Substitutions in a minibinder against bacterial ribosomal protein bS6

The target is the bacterial small ribosomal subunit protein bS6.

Target sequence: MRKYEGMIIIDPKLEEEKIKEKIEDVKKIIEKKGKIEKIDEWGKRQLAYPIKKREEGYYLVIEFEADGSVIQDLRKHMDIGTDYLRYMFIRR

Starting binder sequence: GEPLYRLKGTKFEFSRRQIMEILLPGSPDEDEPVIMDKEVIDKFSPEELKERALKGIELLDKQGLLSHPYKKSDFENVSAENIRKFFKSIL

Structure prediction before any mutation:
């Protein structure tokens, strides 16, 4: 079990309900193998440089403790399609 | 409050989350790592370190989140090594 802090960017052009679904998908994946400590939805923010022609992103910051395999599970989920623009994790 | 991290050679102080935002890869390069750690930071070129720091600071300036008025001259003389240490400070 390791502690992680993730920053995930969701496509800001998605409808609010769809964004909430994408957040719930991330939470469910983490909860299968760990525990969420904190979730901060920063909402729409300008990107430092464009990602997939988007100049904004919907930022989600999430602190969690999980087995390290969860990072690959999240990556597999978020790499499908175009709804997640970018993500990064740091180990605490 | 929250711990603040100073970029040596400047007046600027940043929260952990601001540094994460600066480190967030914006490039569509498919080889970008998903876990940011000290080894990844050590592999950044001096040019990449300066580019990420400058773009992130300019973004925070546009959002009104910097602790001091921003001038590009405040950053142009910051060494790549000081930037590397700054990014690693949250890891």
């Amino acid at each position: 079990m390791r502690k992680y802090e993730g920053m995930i960017i969701i496509d800001p052009k998605l409808e609010e309900e769809k964004i909430k679904e994408k957040i719930e998908d991330v939470k469910k994946i983490i909860e299968k193998k760990g525990k969420i400590e904190k979730i901060d939805e920063w909402g729409k923010r300008q990107l430092a440089y464009p990602i997939k022609k988007r100049e904004e992103g919907y930022y989600l910051v999430i602190e969690f403790e999980a087995d390290g395999s969860v990072i690959q599970d999240l990556r597999k989920h978020m790499d499908i399609g175009t709804d997640y623009l970018r993500y990064m994790f740091i180990r605490r | 409050g929250e711990p603040l991290y100073r970029l040596k050679g400047t007046k600027f102080e940043f929260s952990r989350r601001q540094i994460m935002e600066i480190l967030l890869p914006g490039s569509p390069d498919e080889d970008e790592p998903v876990i940011m750690d000290k080894e990844v930071i050590d592999k950044f070129s001096p040019e990449e370190l300066k580019e990420r720091a400058l773009k992130g600071i300019e973004l925070l300036d546009k959002q009104g989140l910097l602790s001091h008025p921003y001038k590009k001259s405040d950053f142009e003389n910051v060494s790549a090594e000081n930037i590397r240490k700054f990014f690693k400070s949250i890891l």

Nothing here has been measured: all structures and all effects on binding are computed predictions.

The first mutant combines S27T and K55R. In the starting binder, the initial baseline, loop residue Ser27 grazes target Tyr49 and Arg86, while Lys55 in helix 3 rests against Tyr49. Predicted affinity is essentially unchanged. Both new residues repeat these contacts, as might be expected of conservative replacements.

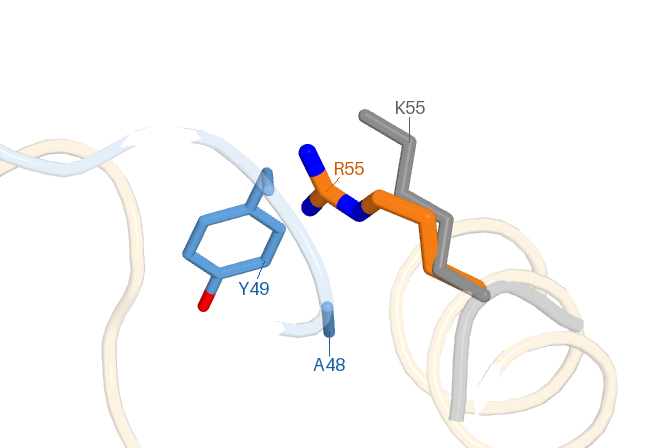
Binder substitution K55R near target Ala48 and Tyr49, with the old side chain gray, the new one orange and target residues blue. Each close-up shows one of several predicted models, with close polar atoms joined by dashes; the text follows the consensus of the predictions, so the two can differ.

R16Y replaces a helix 1 arginine that forms a salt bridge with target Glu5. The substitution is predicted to impair binding. Tyr16 packs against and hydrogen-bonds to target Glu5 and Arg92, but a neutral ring apparently does not make up for the lost charge pair.

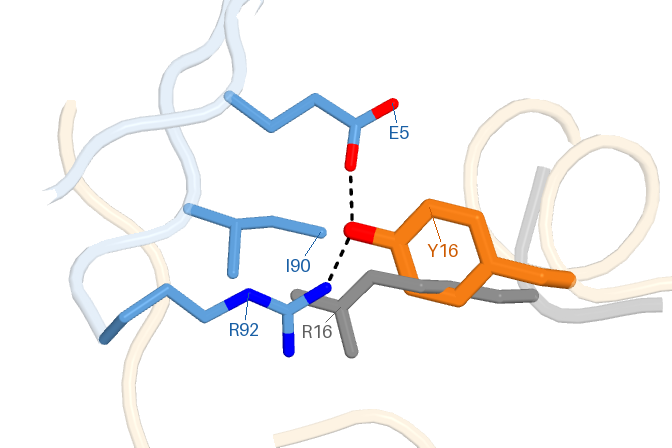
R16Y beside target Glu5, Ile90 and Arg92.

L59E alters a helix 3 leucine lying against target Gln46, Leu47 and Ala48. Predicted affinity falls. Glu59 reaches only Ala48, and binder Arg17 loses its salt bridges to target Glu5 and Glu63. A carboxylate is probably ill suited to a patch that leucine covers with nonpolar atoms.

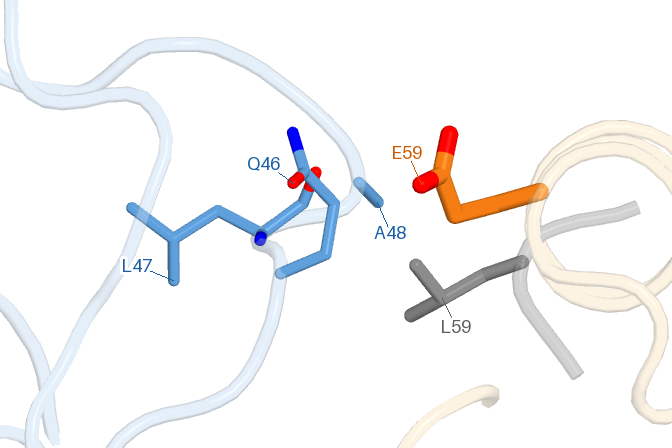
L59E beside target Gln46, Leu47 and Ala48.

G26W enlarges a loop glycine whose backbone hydrogen-bonds to target Tyr49. Modelled binding stays about the same. Trp26 keeps that bond and packs against target Ala48 and Tyr49, a gain perhaps offset by lost contacts at binder Arg17 and Leu24.

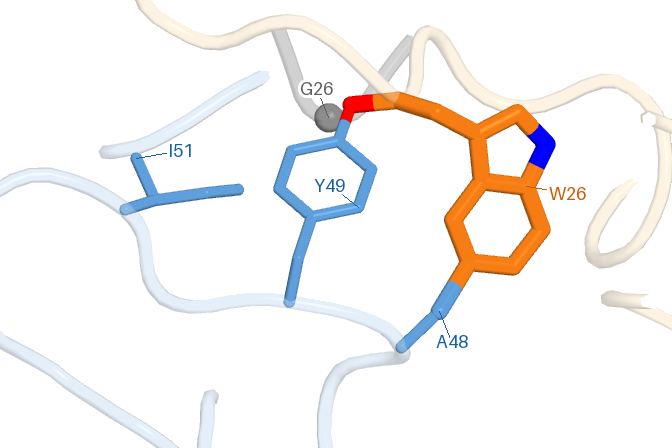
G26W near target Ala48, Tyr49 and Ile51.

Q63L removes a helix 3 glutamine that hydrogen-bonds to target Arg45. Predicted affinity holds steady. Leu63 lies against the same arginine, suggesting that the hydrogen bond is worth little or that packing can replace it.

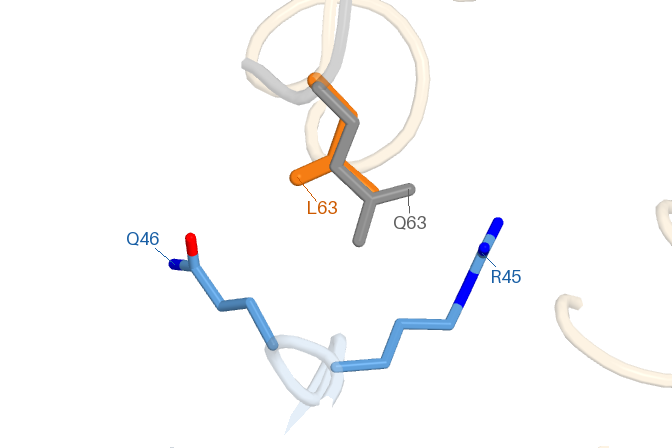
Q63L beside target Arg45 and Gln46.

P25T changes the loop proline just after helix 1, which touches target Arg86 and hydrogen-bonds to it through the backbone. Predicted affinity rises sharply, and this mutant becomes the baseline. Thr25 packs against target Tyr59, which also gains a hydrogen bond from binder Glu21. Binder Leu24 takes over the backbone bond to Arg86, and binder Pro28 meets target Tyr49. Removing the proline ring may let the loop settle into a better fit.

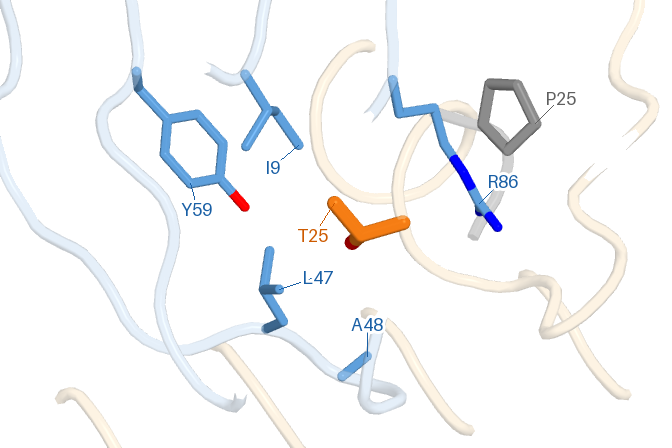
P25T, with the old binder laid onto the new pose, among target Ile9, Leu47, Ala48, Tyr59 and Arg86.

G26M and E30V are made together in the same loop, where Gly26 now only brushes target Tyr49, and Glu30 skims target Lys52 and Arg86. The pair leaves predicted binding much as it was. Met26 packs against Arg86 and bonds to it through the backbone, while Val30 has no stable contact. The gains may be cancelled by the loss of binder Ser27's bond to Arg86 and of contacts with target Tyr59.

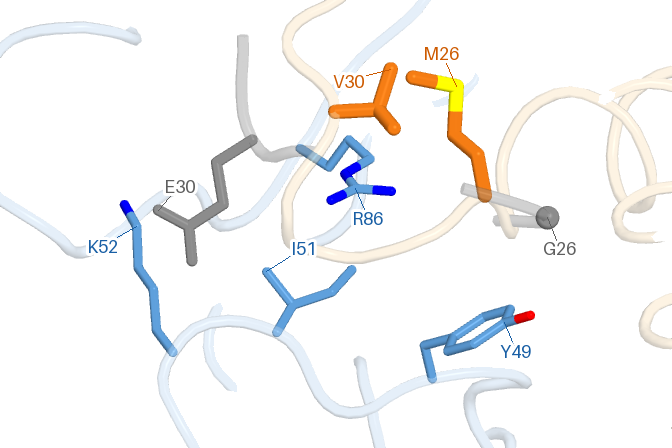
G26M and E30V near target Tyr49, Ile51, Lys52 and Arg86.

M20D replaces a helix 1 methionine nestled among target Glu5, Met7, Met88 and Ile90. It is predicted to impair binding severely. Asp20 packs only against Ile90 and brings its negative charge close to Glu5. Lost hydrophobic packing and charge repulsion probably both contribute.

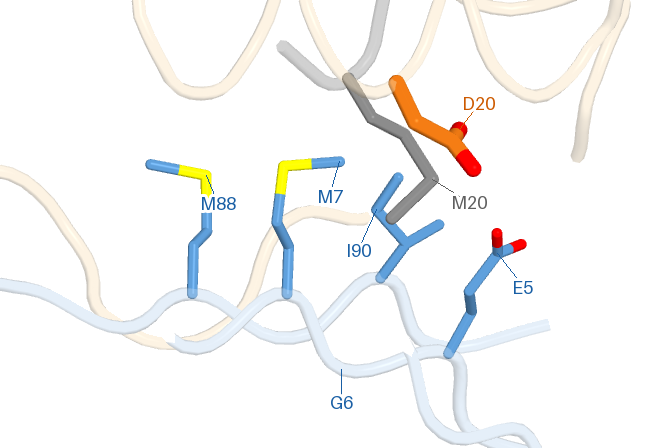
M20D among target Glu5, Gly6, Met7, Met88 and Ile90.

D37E lengthens a loop aspartate that forms a salt bridge with target Arg91. There is no appreciable change in predicted affinity. Glu37 makes the same bridge, so either acidic side chain seems to serve.

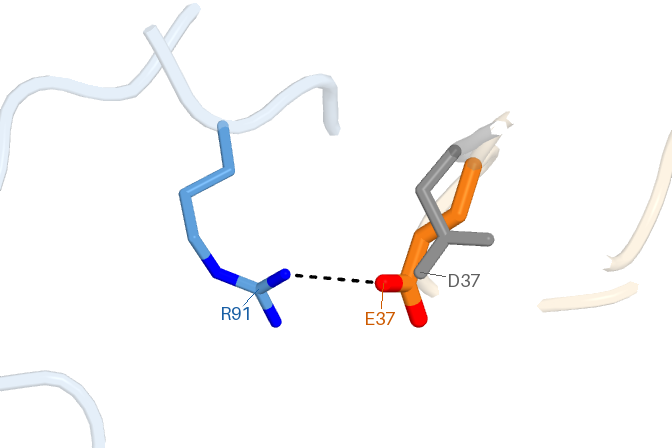
D37E beside target Arg91.

P28F exchanges the loop proline resting on target Tyr49 for phenylalanine. Predicted affinity falls steeply. The mutant cannot be placed reliably on the target, so there are no contacts to explain the result. The loop may need proline's rigidity, or lack room for the larger ring.

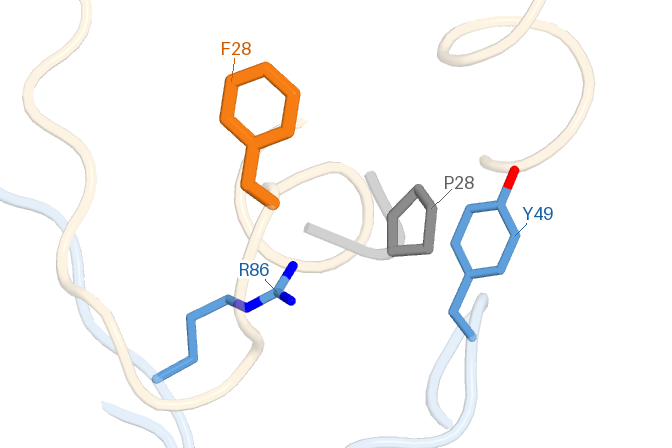
P28F, with the mutant laid onto the earlier design's pose, near target Tyr49 and Arg86.

L23K changes a helix 1 leucine in contact with target Met88. The model predicts a large fall in affinity. Lys23 still lies against Met88, so the contacts alone do not account for this. One plausible cost is the partial burial of a charge beside a nonpolar side chain.

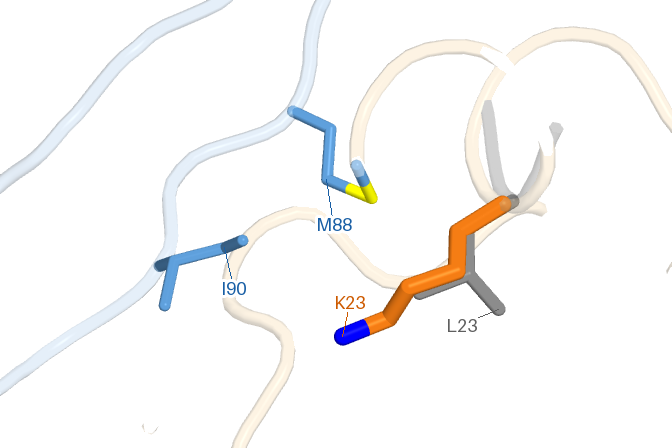
L23K beside target Met88 and Ile90.

E51D shortens a helix 3 glutamate that both packs against and hydrogen-bonds to target Tyr49. Predicted binding is little affected. Asp51 retains the hydrogen bond without the packing, which therefore appears dispensable.

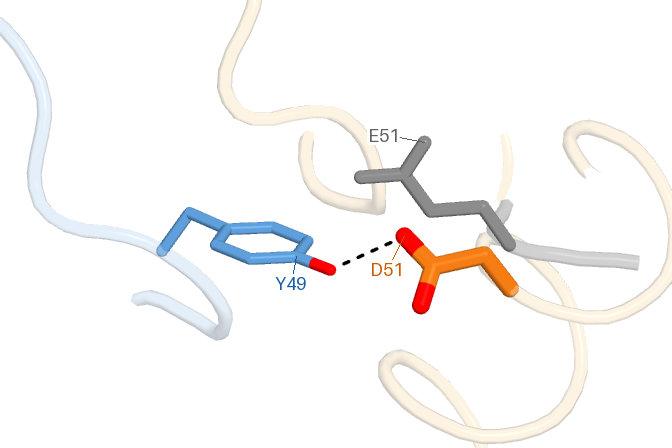
E51D beside target Tyr49.

L23T returns to the binder leucine that meets target Met88. This substitution is predicted to impair binding, though less than lysine does. Thr23 keeps the contact, while binder Arg17 loses its salt bridge to target Glu5. Threonine is smaller and more polar than leucine and less suited to a helix. Together, the two replacements suggest that the position needs a substantial nonpolar side chain.

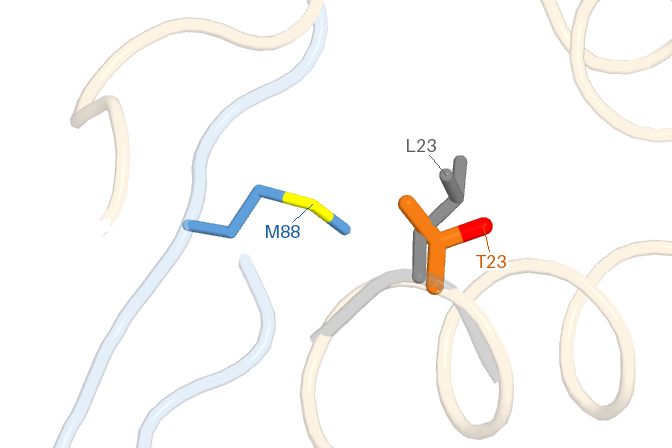
L23T beside target Met88.

The next mutant pairs L24W with Q63L. Leu24, at the end of helix 1, sits among target Met7, Ile9, Arg86, Tyr87 and Met88 and makes a backbone bond to Arg86, while Gln63 bonds to target Arg45. Predicted affinity falls markedly. Trp24 loses Met7, Tyr87 and the backbone bond, Leu63 hardly reaches the target, and binder Met20 parts from Met88. Because Q63L alone was neutral in the starting binder, an oversized tryptophan is the likelier cause, although L24W is not tested separately.

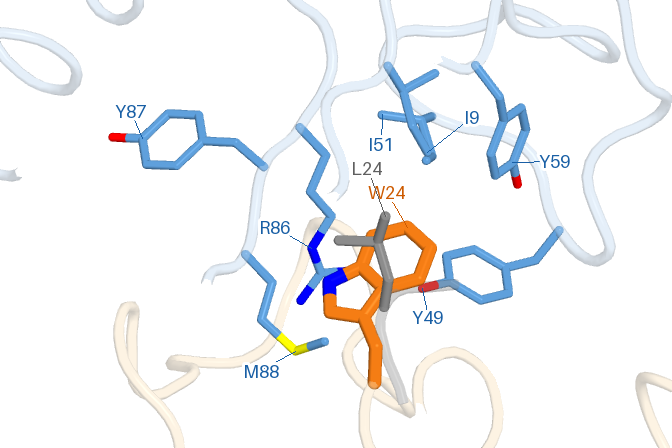
L24W among target Ile9, Tyr59, Arg86, Tyr87 and Met88.

K62R replaces a helix 3 lysine in marginal contact with target Gln46. Computed affinity remains about level. Arg62 hydrogen-bonds to Gln46 and to the backbone of target Leu47, but such bonds may gain little over those the same groups make with water.

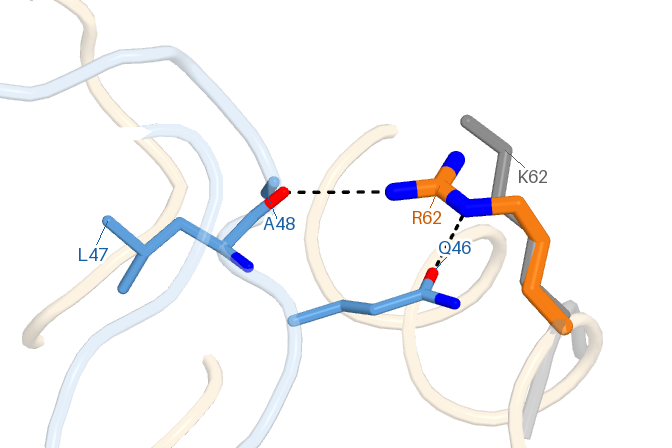
K62R near target Gln46, Leu47 and Ala48.

E30M and V34H change two loop residues. Glu30 lies at the fringe of target Lys52 and Arg86, whereas Val34 packs against target Arg75, Tyr87 and Phe89 and pairs its backbone with Phe89. The combination is predicted to impair binding greatly. Met30 gains a backbone bond to Arg86, and His34 keeps the backbone pairing but no longer packs against Phe89. Binder Met20 and Glu21 also lose contacts. The more polar histidine may fit this aromatic patch poorly, but neither substitution is isolated.

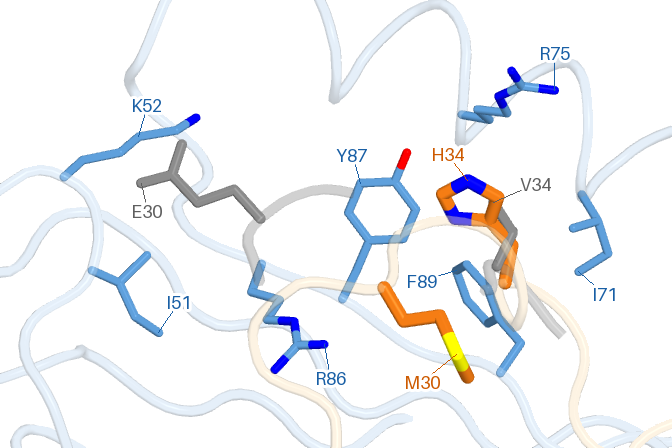
V34H and E30M near target Lys52, Arg75, Arg86, Tyr87 and Phe89.

I35N alters a loop isoleucine that touches target Ile71 and Arg91. It is predicted to improve binding and joins P25T in the baseline. Asn35 lies against target Tyr87 instead. Elsewhere, binder Arg16 reaches target Ile90, and binder Thr25 trades its contact with target Tyr59 for a hydrogen bond to the backbone of target Ala48. The benefit may come from this wider adjustment of the pose more than from the asparagine's own contact.

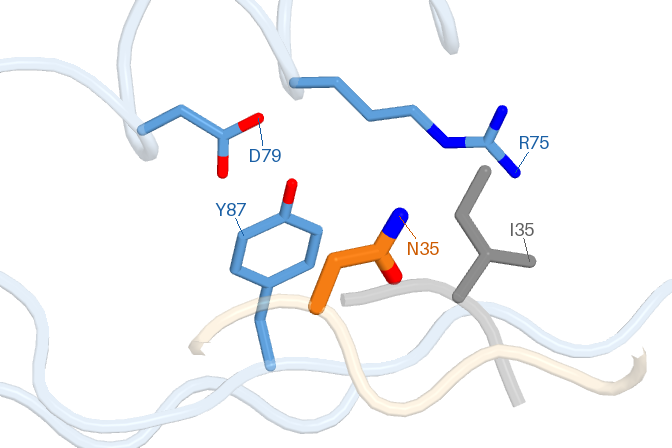
I35N, with the old binder laid onto the new pose, near target Arg75, Asp79 and Tyr87.

L54V and L65R are introduced together. Leu54 in helix 3 has no persistent target contact, and loop residue Leu65 only grazes target Arg45. Predicted affinity rises, and both substitutions are kept. Val54 likewise makes no stable contact, and Arg65 sits near the like-charged Arg45, so the local contacts do not explain the gain. An indirect effect is possible, since binder Glu21 now packs against target Trp42 and binder Thr25 bonds to the backbone of target Tyr49. Neither substitution can be credited alone.

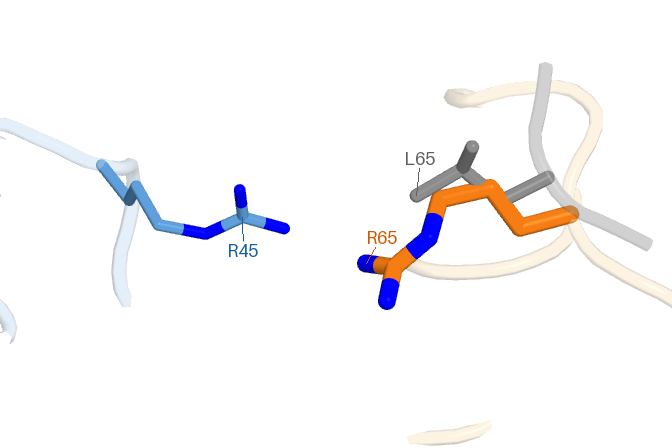
L65R beside target Arg45.

The best design carries P25T, I35N, L54V and L65R. Its interface is modelled with confidence, and its predicted binding is much better than that of the starting binder.

Final binder sequence: GEPLYRLKGTKFEFSRRQIMEILLTGSPDEDEPVNMDKEVIDKFSPEELKERAVKGIELLDKQGRLSHPYKKSDFENVSAENIRKFFKSIL

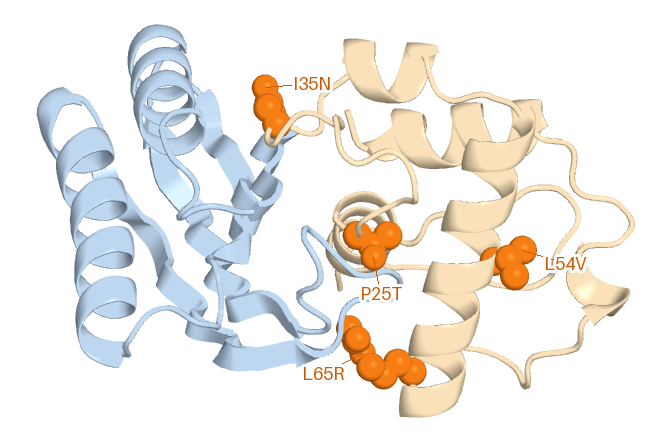
The final complex, with the target pale blue, the binder pale orange and side chains that differ from the start as orange spheres.

The predictions favor a binder whose helix 1 lays nonpolar side chains on the target's strands, with Met20, Leu23 and Leu24 covering target Met7, Ile9, Met88 and Ile90. Beside this patch, binder Arg16 pairs with target Glu5, and binder Arg17 with target Glu5, Asp40 and Glu63. Along the target stretch from Gln46 to Tyr49, the preferred binder residues are a nonpolar Leu59, Pro28 against the tyrosine, and threonine rather than proline at position 25, where it can bond to the target backbone. Binder Val34 and Met36 add packing and backbone pairing around target Tyr87, with asparagine favored over isoleucine between them.

The predictions disfavor an acid at binder position 20 or 59, lysine or threonine at 23, tyrosine in place of the charge at 16, and phenylalanine at 28. Tryptophan at 24 and histidine at 34 are also suspect, though each appears only in a double mutant. Binder positions 26, 27, 37, 51, 55, 62 and 63 tolerate substitution, but the changes tried there bring no predicted gain in affinity, even when they add contacts.